# Nanobody swaps at the interface with a Bacillaceae exosporium leader peptide

Target, the exosporium leader peptide from Bacillaceae (possibly a single domain of it): MVTVKSFSFNEAAIGSFSLPLTLPAGQEFFLTSIIASNIAPGDQLKFDGTIGWSVNAVLPGLAELIIRIRRGSSTGPVVFETSDNLFLSVNLGGSLLGNITTSVNHAEIAQVGTPTSETYFLTARFQNLLNIGTTSIVGPVHFSGTVYGP

Starting binder, a 123-residue nanobody: QVQLQESGGGLVQAGGSLRLSCTTSGLIFDIPEFSWFRQAPGEEREFVGAILNQVDKTDYADSVKGRFTISRDNAKNTFYLQMNSLKTEDTAVYYCAATSSLGGRRAEKYHYWGQGTQVTVSS

The predicted pose of the binder on its target:
């Protein structure tokens, strides 16, 4: 049996001034963070994230969004990494807008030595594998963290 | 934790210019977005503009677009609001703010706030 010790979330909504955010390929961008509180050694942590992104393709290609959860700082240790891909075959000189929402889920056993709070960071990096065009974070961006104890 | 301190407010004639500074401290690298808000007496806080920390992107409220410019100096941990062609309607307490997310125009998305600096534009 587990009990919820803390829950926190953060977000960036569709329509915020900062979105859409077009990132250069290869650059990791910190999107949002949450504070997980009341973490004791051995507690279970659950993270949930949602990232809306789009591709404006002018050439055939493959766009990859690499999503990470980092602990401690926006450049701290990676505790979770995944990716999602959008392949577009555009050969007629037009633009094609692909919109996709990527959901991420991660659970782990807390690896702290003493009871603490930790900040967790949701990051994204575009990898434009075939020079497809532009990729953007368009939102929503949601990130939550839950701490479960005995 | 980020601490913010505004400076540069004061009294200025309509049509004049004023430059506000927001000095930041703490975990600045972990803050993706900084903004300016303003509040006139008896009114809710109004978004003025924002700057992203990680890419070269700014945005402005329609009421100030073309007159106000946000910039940053990372070496001094400072971001600025350059206010030109000031109008009496720009009279307000100006606040700098920071968020641990992408905050947009909504004040409730900003978790760190300065204490404010008064700008008064006289006719």
């Amino acid at each position: 049996m587990v009990t919820v010790k803390s829950f926190s979330f953060n977000e960036a909504a569709i329509g915020s001034f900062s979105l859409p955010l077009t990132l250069p390929a290869g650059q990791e961008f910190f999107l949002t963070s949450i504070i997980a509180s009341n973490i004791a050694p051995g507690d279970q942590l659950k993270f949930d994230g949602t990232i809306g992104w789009s591709v404006n393709a002018v050439l055939p290609g493959l766009a990859e969004l690499i999503i990470r959860i980092r602990r401690g700082s926006s450049t701290g240790p990676v505790v979770f990494e995944t990716s999602d891909n959008l392949f577009l075959s555009v050969n007629l000189g037009g633009s094609l807008l692909g919109n996709i929402t990527t959901s991420v889920n991660h659970a782990e056993i807390a690896q702290v030595g003493t009871p603490t709070s930790e900040t967790y960071f949701l990051t994204a990096r575009f990898q434009n594998l075939l020079n497809i065009g532009t990729t953007s974070i368009v939102g929503p961006v949601h990130f939550s963290g839950t701490v479960y104890g005995p | 934790q980020v601490q913010l301190q505004e400076s540069g407010g004061g009294l200025v004639q309509a049509g004049g210019s004023l430059r506000l500074s927001c000095t930041t401290s703490g975990l600045i690298f972990d803050i993706p977005e900084f903004s300016w808000f303003r509040q006139a007496p008896g009114e809710e806080r109004e978004f003025v503009g924002a700057i992203l920390n990680q890419v070269d992107k700014t945005d402005y409220a329609d009421s100030v677009k073309g007159r106000f410019t946000i910039s940053r100096d990372n070496a001094k941990n400072t971001f600025y609001l350059q206010m030109n062609s000031l109008k009496t309607e720009d009279t307000a307490v100006y606040y700098c703010a920071a968020t641990s997310s992408l905050g947009g125009r909504r004040a409730e998305k900003y978790h760190y706030w300065g204490q404010g600096t008064q700008v008064t534009v006289s006719s």

The site combined target strands, including N10 to A12, F29 to S33, F121 and V141, with target loops around F17 and S73. At the start, the binder's CDR1 reached target F30, S18 and S73, its CDR2 lay against target F17 and F29, and its CDR3 paired backbone to backbone with target S33.

Every structure and outcome here was computed, and none was measured at the bench. Each candidate was made from the baseline, the best design up to that point, and compared with it. Numbering is sequential along each chain, with no antibody scheme, and residues are the binder's unless marked as the target's.

## CDR2 and CDR3 along the target's loop and strands

One would expect the K57E and G104P candidate to bind more weakly than the baseline. K57, in CDR2, had hydrogen-bonded to the backbone of target S18 and P20, whereas glutamate only grazed target F17. Position 104, in CDR3, made little contact either way. Glutamate cannot donate to backbone carbonyls as lysine does, which may explain the loss, though proline could also have constrained CDR3. Neither swap was kept.

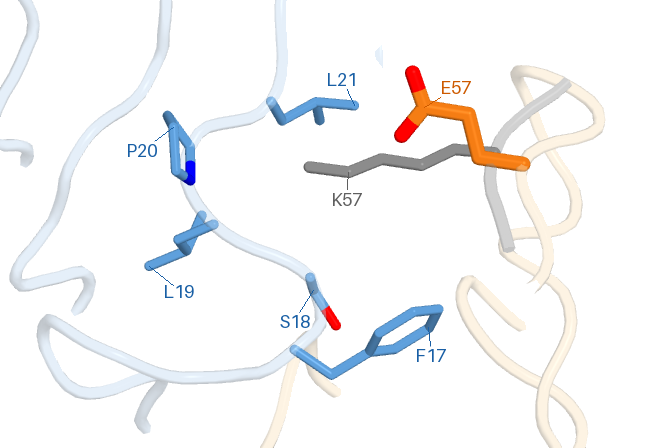
K57E beside target F17 to L21, with the old side chain in gray, the new one in orange and target residues in blue. Dashes in these pictures mark polar contacts in a single prediction; some don't hold up in repeat predictions, and the text doesn't count them.

Following P32V and S100L, the modelled complex showed improved binding. In CDR1, valine kept proline's contact with target F30 and also reached target L31. In CDR3, leucine gave up serine's hydrogen bond to target N10, preserved the backbone pairing with target S33 and settled against target F121. Added nonpolar contact probably outweighed the lost hydrogen bonding, although either swap could have been responsible. Both entered the baseline.

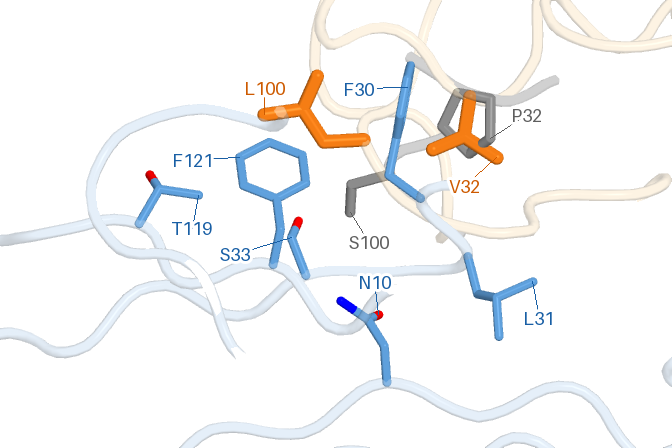
S100L and P32V with target N10, F30, L31, S33 and F121.

With F29S, F34Y, D59Y and A107P, predicted binding went up. D59, in CDR2, had rested against target F17; tyrosine kept that contact while also packing against and hydrogen-bonding to target S18. A ring tipped with a hydroxyl suits neighboring aromatic and polar residues. Binder position 29 stayed marginal, and positions 34 and 107 had no lasting target contact. D59Y was thus the most visible change, though it was not tested alone. All four swaps were carried forward.

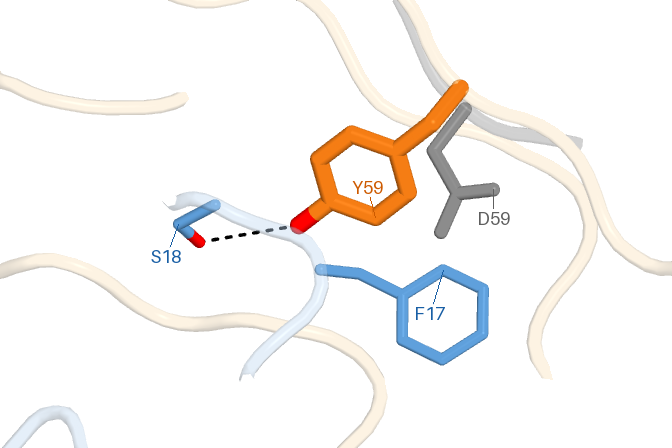
D59Y beside target F17 and S18.

## The patches around target F121 and F29

The candidate with D30M, Y59L, L100Y and R105G looked, in the prediction, like a far worse binder than the baseline. In CDR1, methionine spread over target S33 to I35 but lost aspartate's hydrogen bonds to target S74. L59 no longer engaged target S18, Y100 met target I35 instead of F121, and G105 gave up most of arginine's contact with target F17. With so many areas disturbed, no single swap could be blamed, and all were dropped.

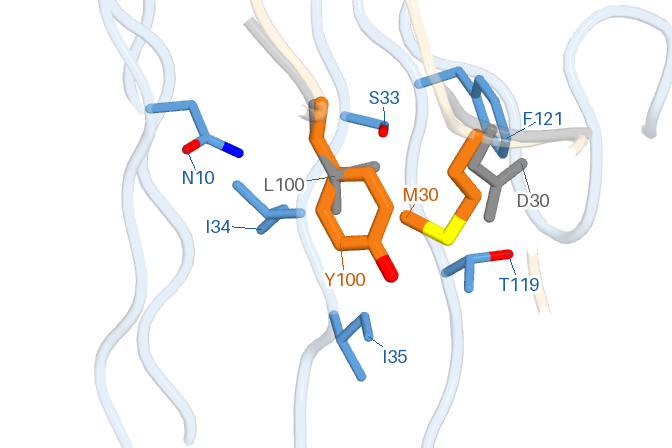
D30M and L100Y with target S33, I34, I35, T119 and F121, the old binder laid onto the new pose.

L52V with L100H was predicted to be unfavorable for binding. In CDR2, valine retained leucine's contact with target L21 and added target F29. Histidine kept the backbone bonds to target S33 but no longer lay against target F121, which suggests that a polar ring served this spot less well than leucine. K57 also lost its bond to the backbone of target S18. The baseline stood.

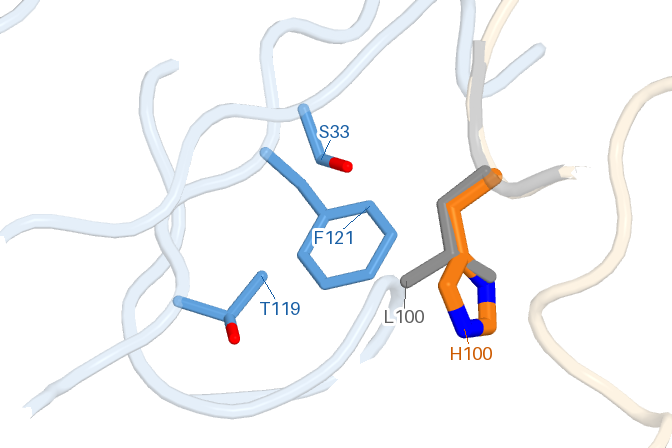
L100H with target S33, T119 and F121.

With V55T and G103A in place, the binder was expected to hold the target about as well as before. Threonine, similar to valine in shape, kept the CDR2 contact with target F29. In CDR3, alanine formed a backbone hydrogen bond to target S18, which glycine had only brushed. R106 and K109 gained bonds to target E11 and N10, respectively, while K57 lost its bond to target S18 and S101 its packing against target T32. Gains and losses may have cancelled, and the pair was not adopted.

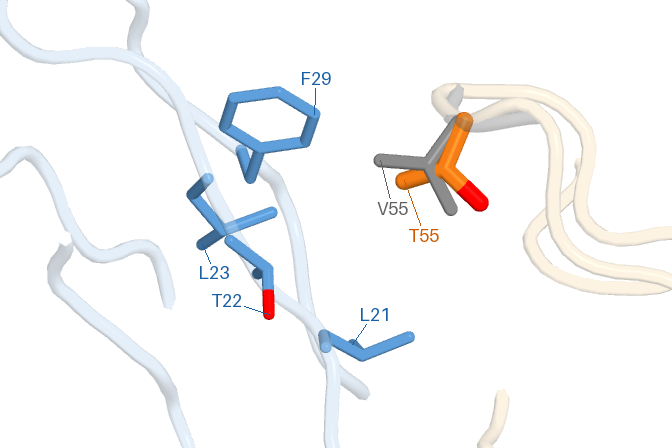
V55T with target L21, T22, L23 and F29.

## The nonpolar surface around target L21 and L31

The S29K and L102F candidate would be expected to bind less tightly than the baseline. In CDR1, lysine added a hydrogen bond to target T75, where serine had made little contact. In CDR3, L102 had nestled against target A12, S18 and V141; phenylalanine kept these and added target L19, L21 and L31. The added contacts did not explain the decline. Y59 did lose its packing against target S18, so the larger ring may have disturbed that loop. Both swaps were discarded.

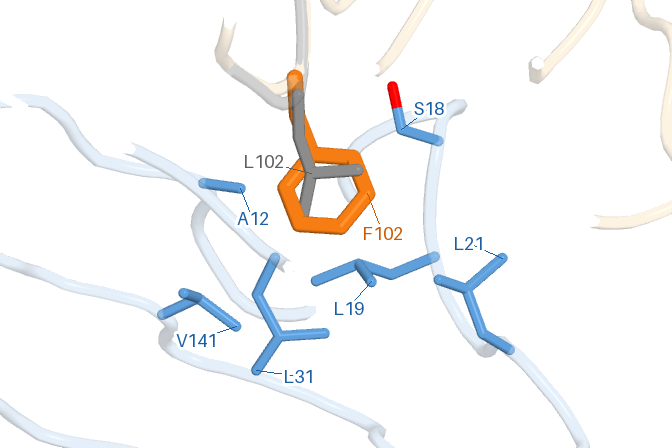
L102F among target A12, S18, L19, L21, L31 and V141.

Following V32R and L52M, the computed complex showed impaired binding. Methionine met target L21 just as leucine had. Arginine extended valine's contact with target F30 to target F29 and hydrogen-bonded to the backbone of target F30, while Q54 lost its own bond to that backbone. The long side chain may have displaced an existing partner. L100 and S101 also slipped from target F121 and T32, and the baseline was retained.

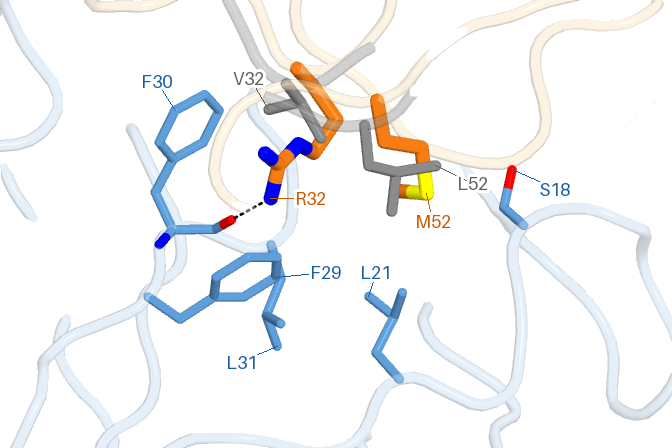
V32R and L52M with target S18, L21, F29, F30 and L31.

With D30E and L102V, predicted binding went down sharply. Glutamate still touched target F121 but lost aspartate's contact with target S73 and its hydrogen bonds to target S74. Methionine had lost these too, suggesting that the fit needed a short polar side chain and that charge alone was not enough. V102 left target A12 and S18 for target L19, F29 and L31, while K57 and Y59 lost their hydrogen bonds to the loop around target S18. Either swap could have done the damage, and neither was kept.

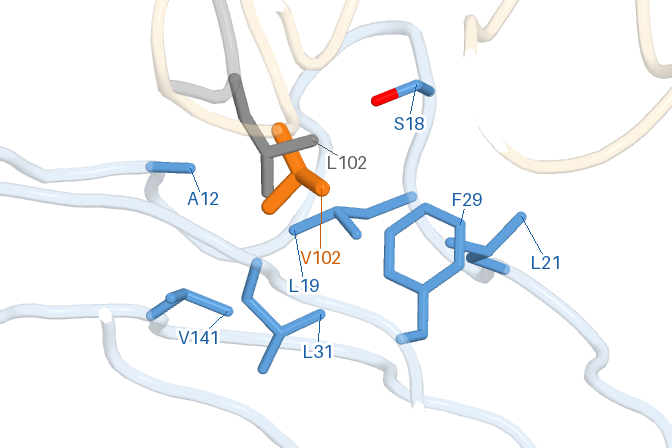
L102V among target A12, S18, L19, F29, L31 and V141.

## CDR2 at target F29 and F30

The N53E and Q54L candidate looked like a much poorer binder than the baseline when modelled. N53 had made no steady target contact, but Q54 had lain across target F29 and F30 and hydrogen-bonded to the latter's backbone. A leucine side chain cannot make that bond. The candidate could not be placed reliably on the target, however, so this explanation rested on the old contacts alone. The baseline was unchanged.

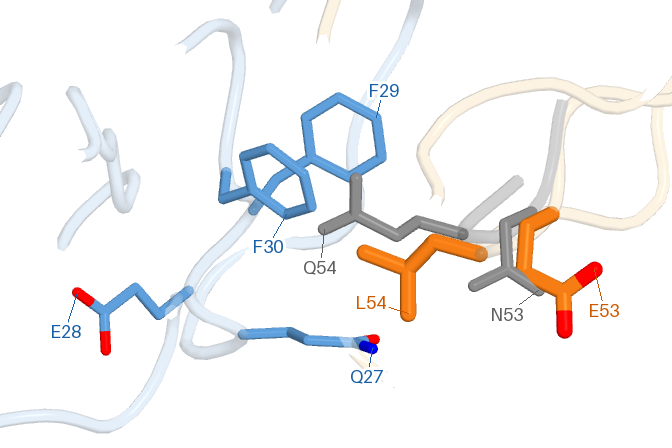
Q54L and N53E with target Q27, E28, F29 and F30.

## Around target E11 and S18

G104L with K109R was computed to be unfavorable for binding. In CDR3, G104 had hydrogen-bonded through its backbone to target S18; leucine instead leaned on target A12, and L102 lost contact with target V141. Arginine kept lysine's bond to the backbone of target E11. Together with the earlier proline candidate, this hinted that the loop benefited from glycine's small size or flexibility at 104. Both swaps were set aside.

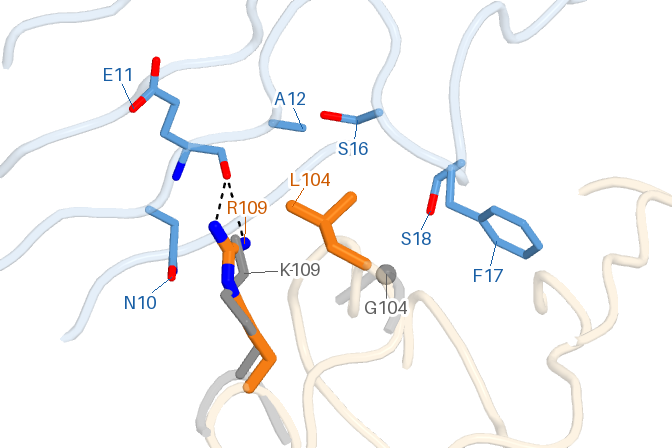
G104L and K109R with target N10 to A12 and S16 to S18.

With E33D and Y59S in place, the binder was predicted to bind far worse. E33, in CDR1, and Y59 had both hydrogen-bonded to target S18. Their shorter replacements apparently could not reach it: D33 merely skimmed target F17, and S59 kept only the packing against that residue. L100 also came away from target F121, and L102 shifted from target A12 and V141 to target L31. Neither swap went forward.

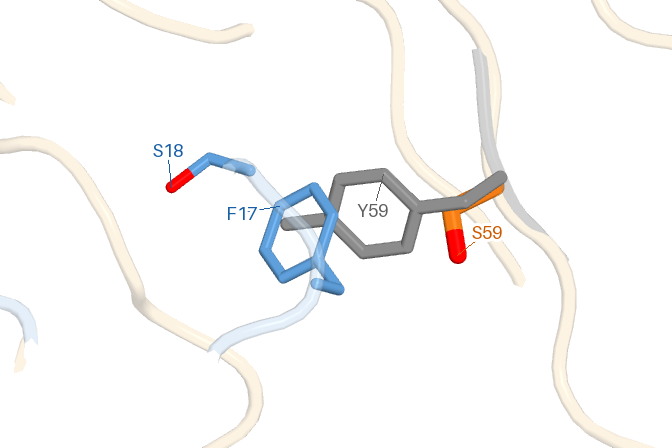
Y59S beside target F17 and S18.

One would expect the I31V and G103A candidate to bind more tightly than the baseline. Binder position 31, in CDR1, scarcely met target F30 before or after. A103 again made the backbone bond to target S18 that glycine lacked, R106 and K109 again gained bonds to target E11 and N10, and K57 again lost its bond to target S18. Unlike in the V55T and G103A candidate, S101 stayed against target T32. Alanine may have steadied CDR3, but its outcome varied with the accompanying swap, so it could not take sole credit. Both swaps joined the baseline.

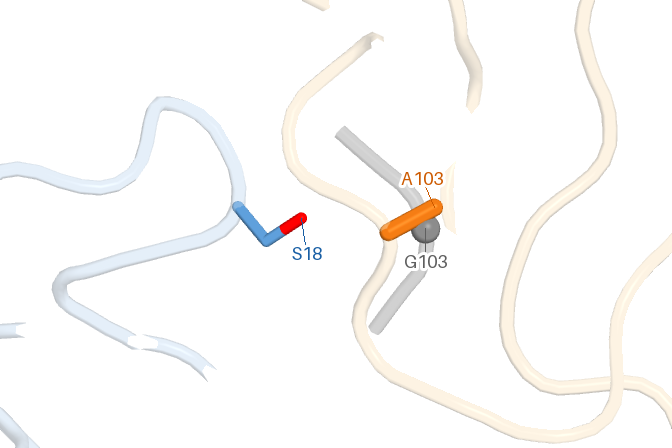
G103A beside target S18.

## The aromatic contacts at target F17, F30 and F121

Following Y59Q and L100S, the modelled complex showed severely impaired binding. Glutamine kept tyrosine's contact with target F17 but not with target S18, and K57 and A103 lost their hold on that serine too. S100 preserved the backbone pairing with target S33 and added a side-chain bond to it, but touched target F30 instead of F121. The new polar contact apparently did not offset these losses, and the pair was dropped.

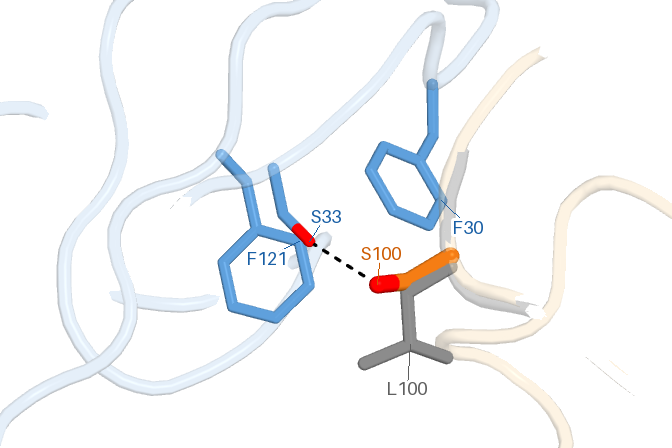
L100S with target F30, S33 and F121.

With Q54E and Y59L, predicted binding fell steeply. No dependable bound arrangement emerged, so the new contacts were unknown. Glutamate lacks the amide donor that glutamine probably offered to the backbone of target F30, and leucine lacks a hydroxyl for target S18. Either loss may have mattered, and the baseline remained in place.

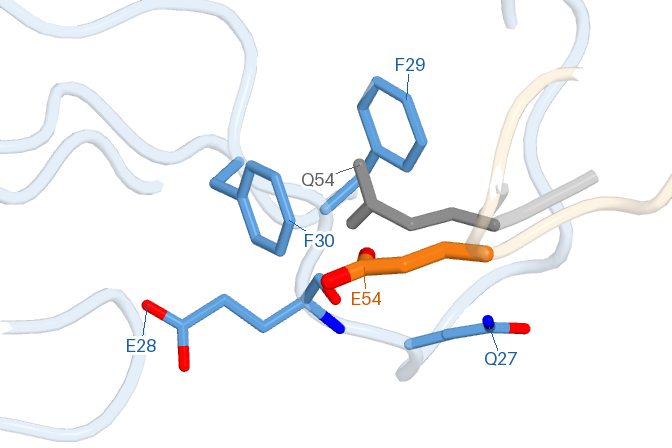
Q54E with target Q27, E28, F29 and F30.

## The whole interface

The best design carried F29S, I31V, P32V, F34Y, D59Y, S100L, G103A and A107P. It was predicted to bind far better than the starting nanobody, and its interface was modelled with confidence.

Final binder: QVQLQESGGGLVQAGGSLRLSCTTSGLISDVVEYSWFRQAPGEEREFVGAILNQVDKTYYADSVKGRFTISRDNAKNTFYLQMNSLKTEDTAVYYCAATLSLAGRRPEKYHYWGQGTQVTVSS

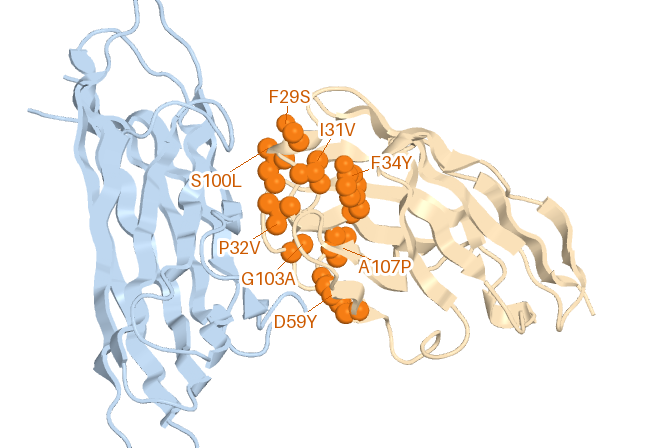
The final complex, with the target in pale blue, the binder in pale orange and side chains that differ from the start as orange spheres.

Because swaps always came in groups, preferences at single positions are inferences. The predictions favored a binder that surrounded target S18: tyrosine at 59, which also covered target F17, glutamate at 33, lysine at 57, and the small A103 and G104 bonding through their backbones. They favored leucine at 100, against target F121 and with its backbone paired to target S33, and leucine at 102, among target A12, L21 and V141. Elsewhere they favored aspartate at 30 for target S74, compact valine at 32 against target F30, and glutamine at 54 for that residue's backbone.

The predictions argued against replacing D30, Q54 or Y59, shortening E33, reversing the charge at 57, or placing polar side chains at 100. They also disfavored candidates with arginine at 32, a larger or smaller residue at 102, or proline or leucine at 104. Added contact tended not to pay when the existing hold on target S18, S74 or F121 was weakened.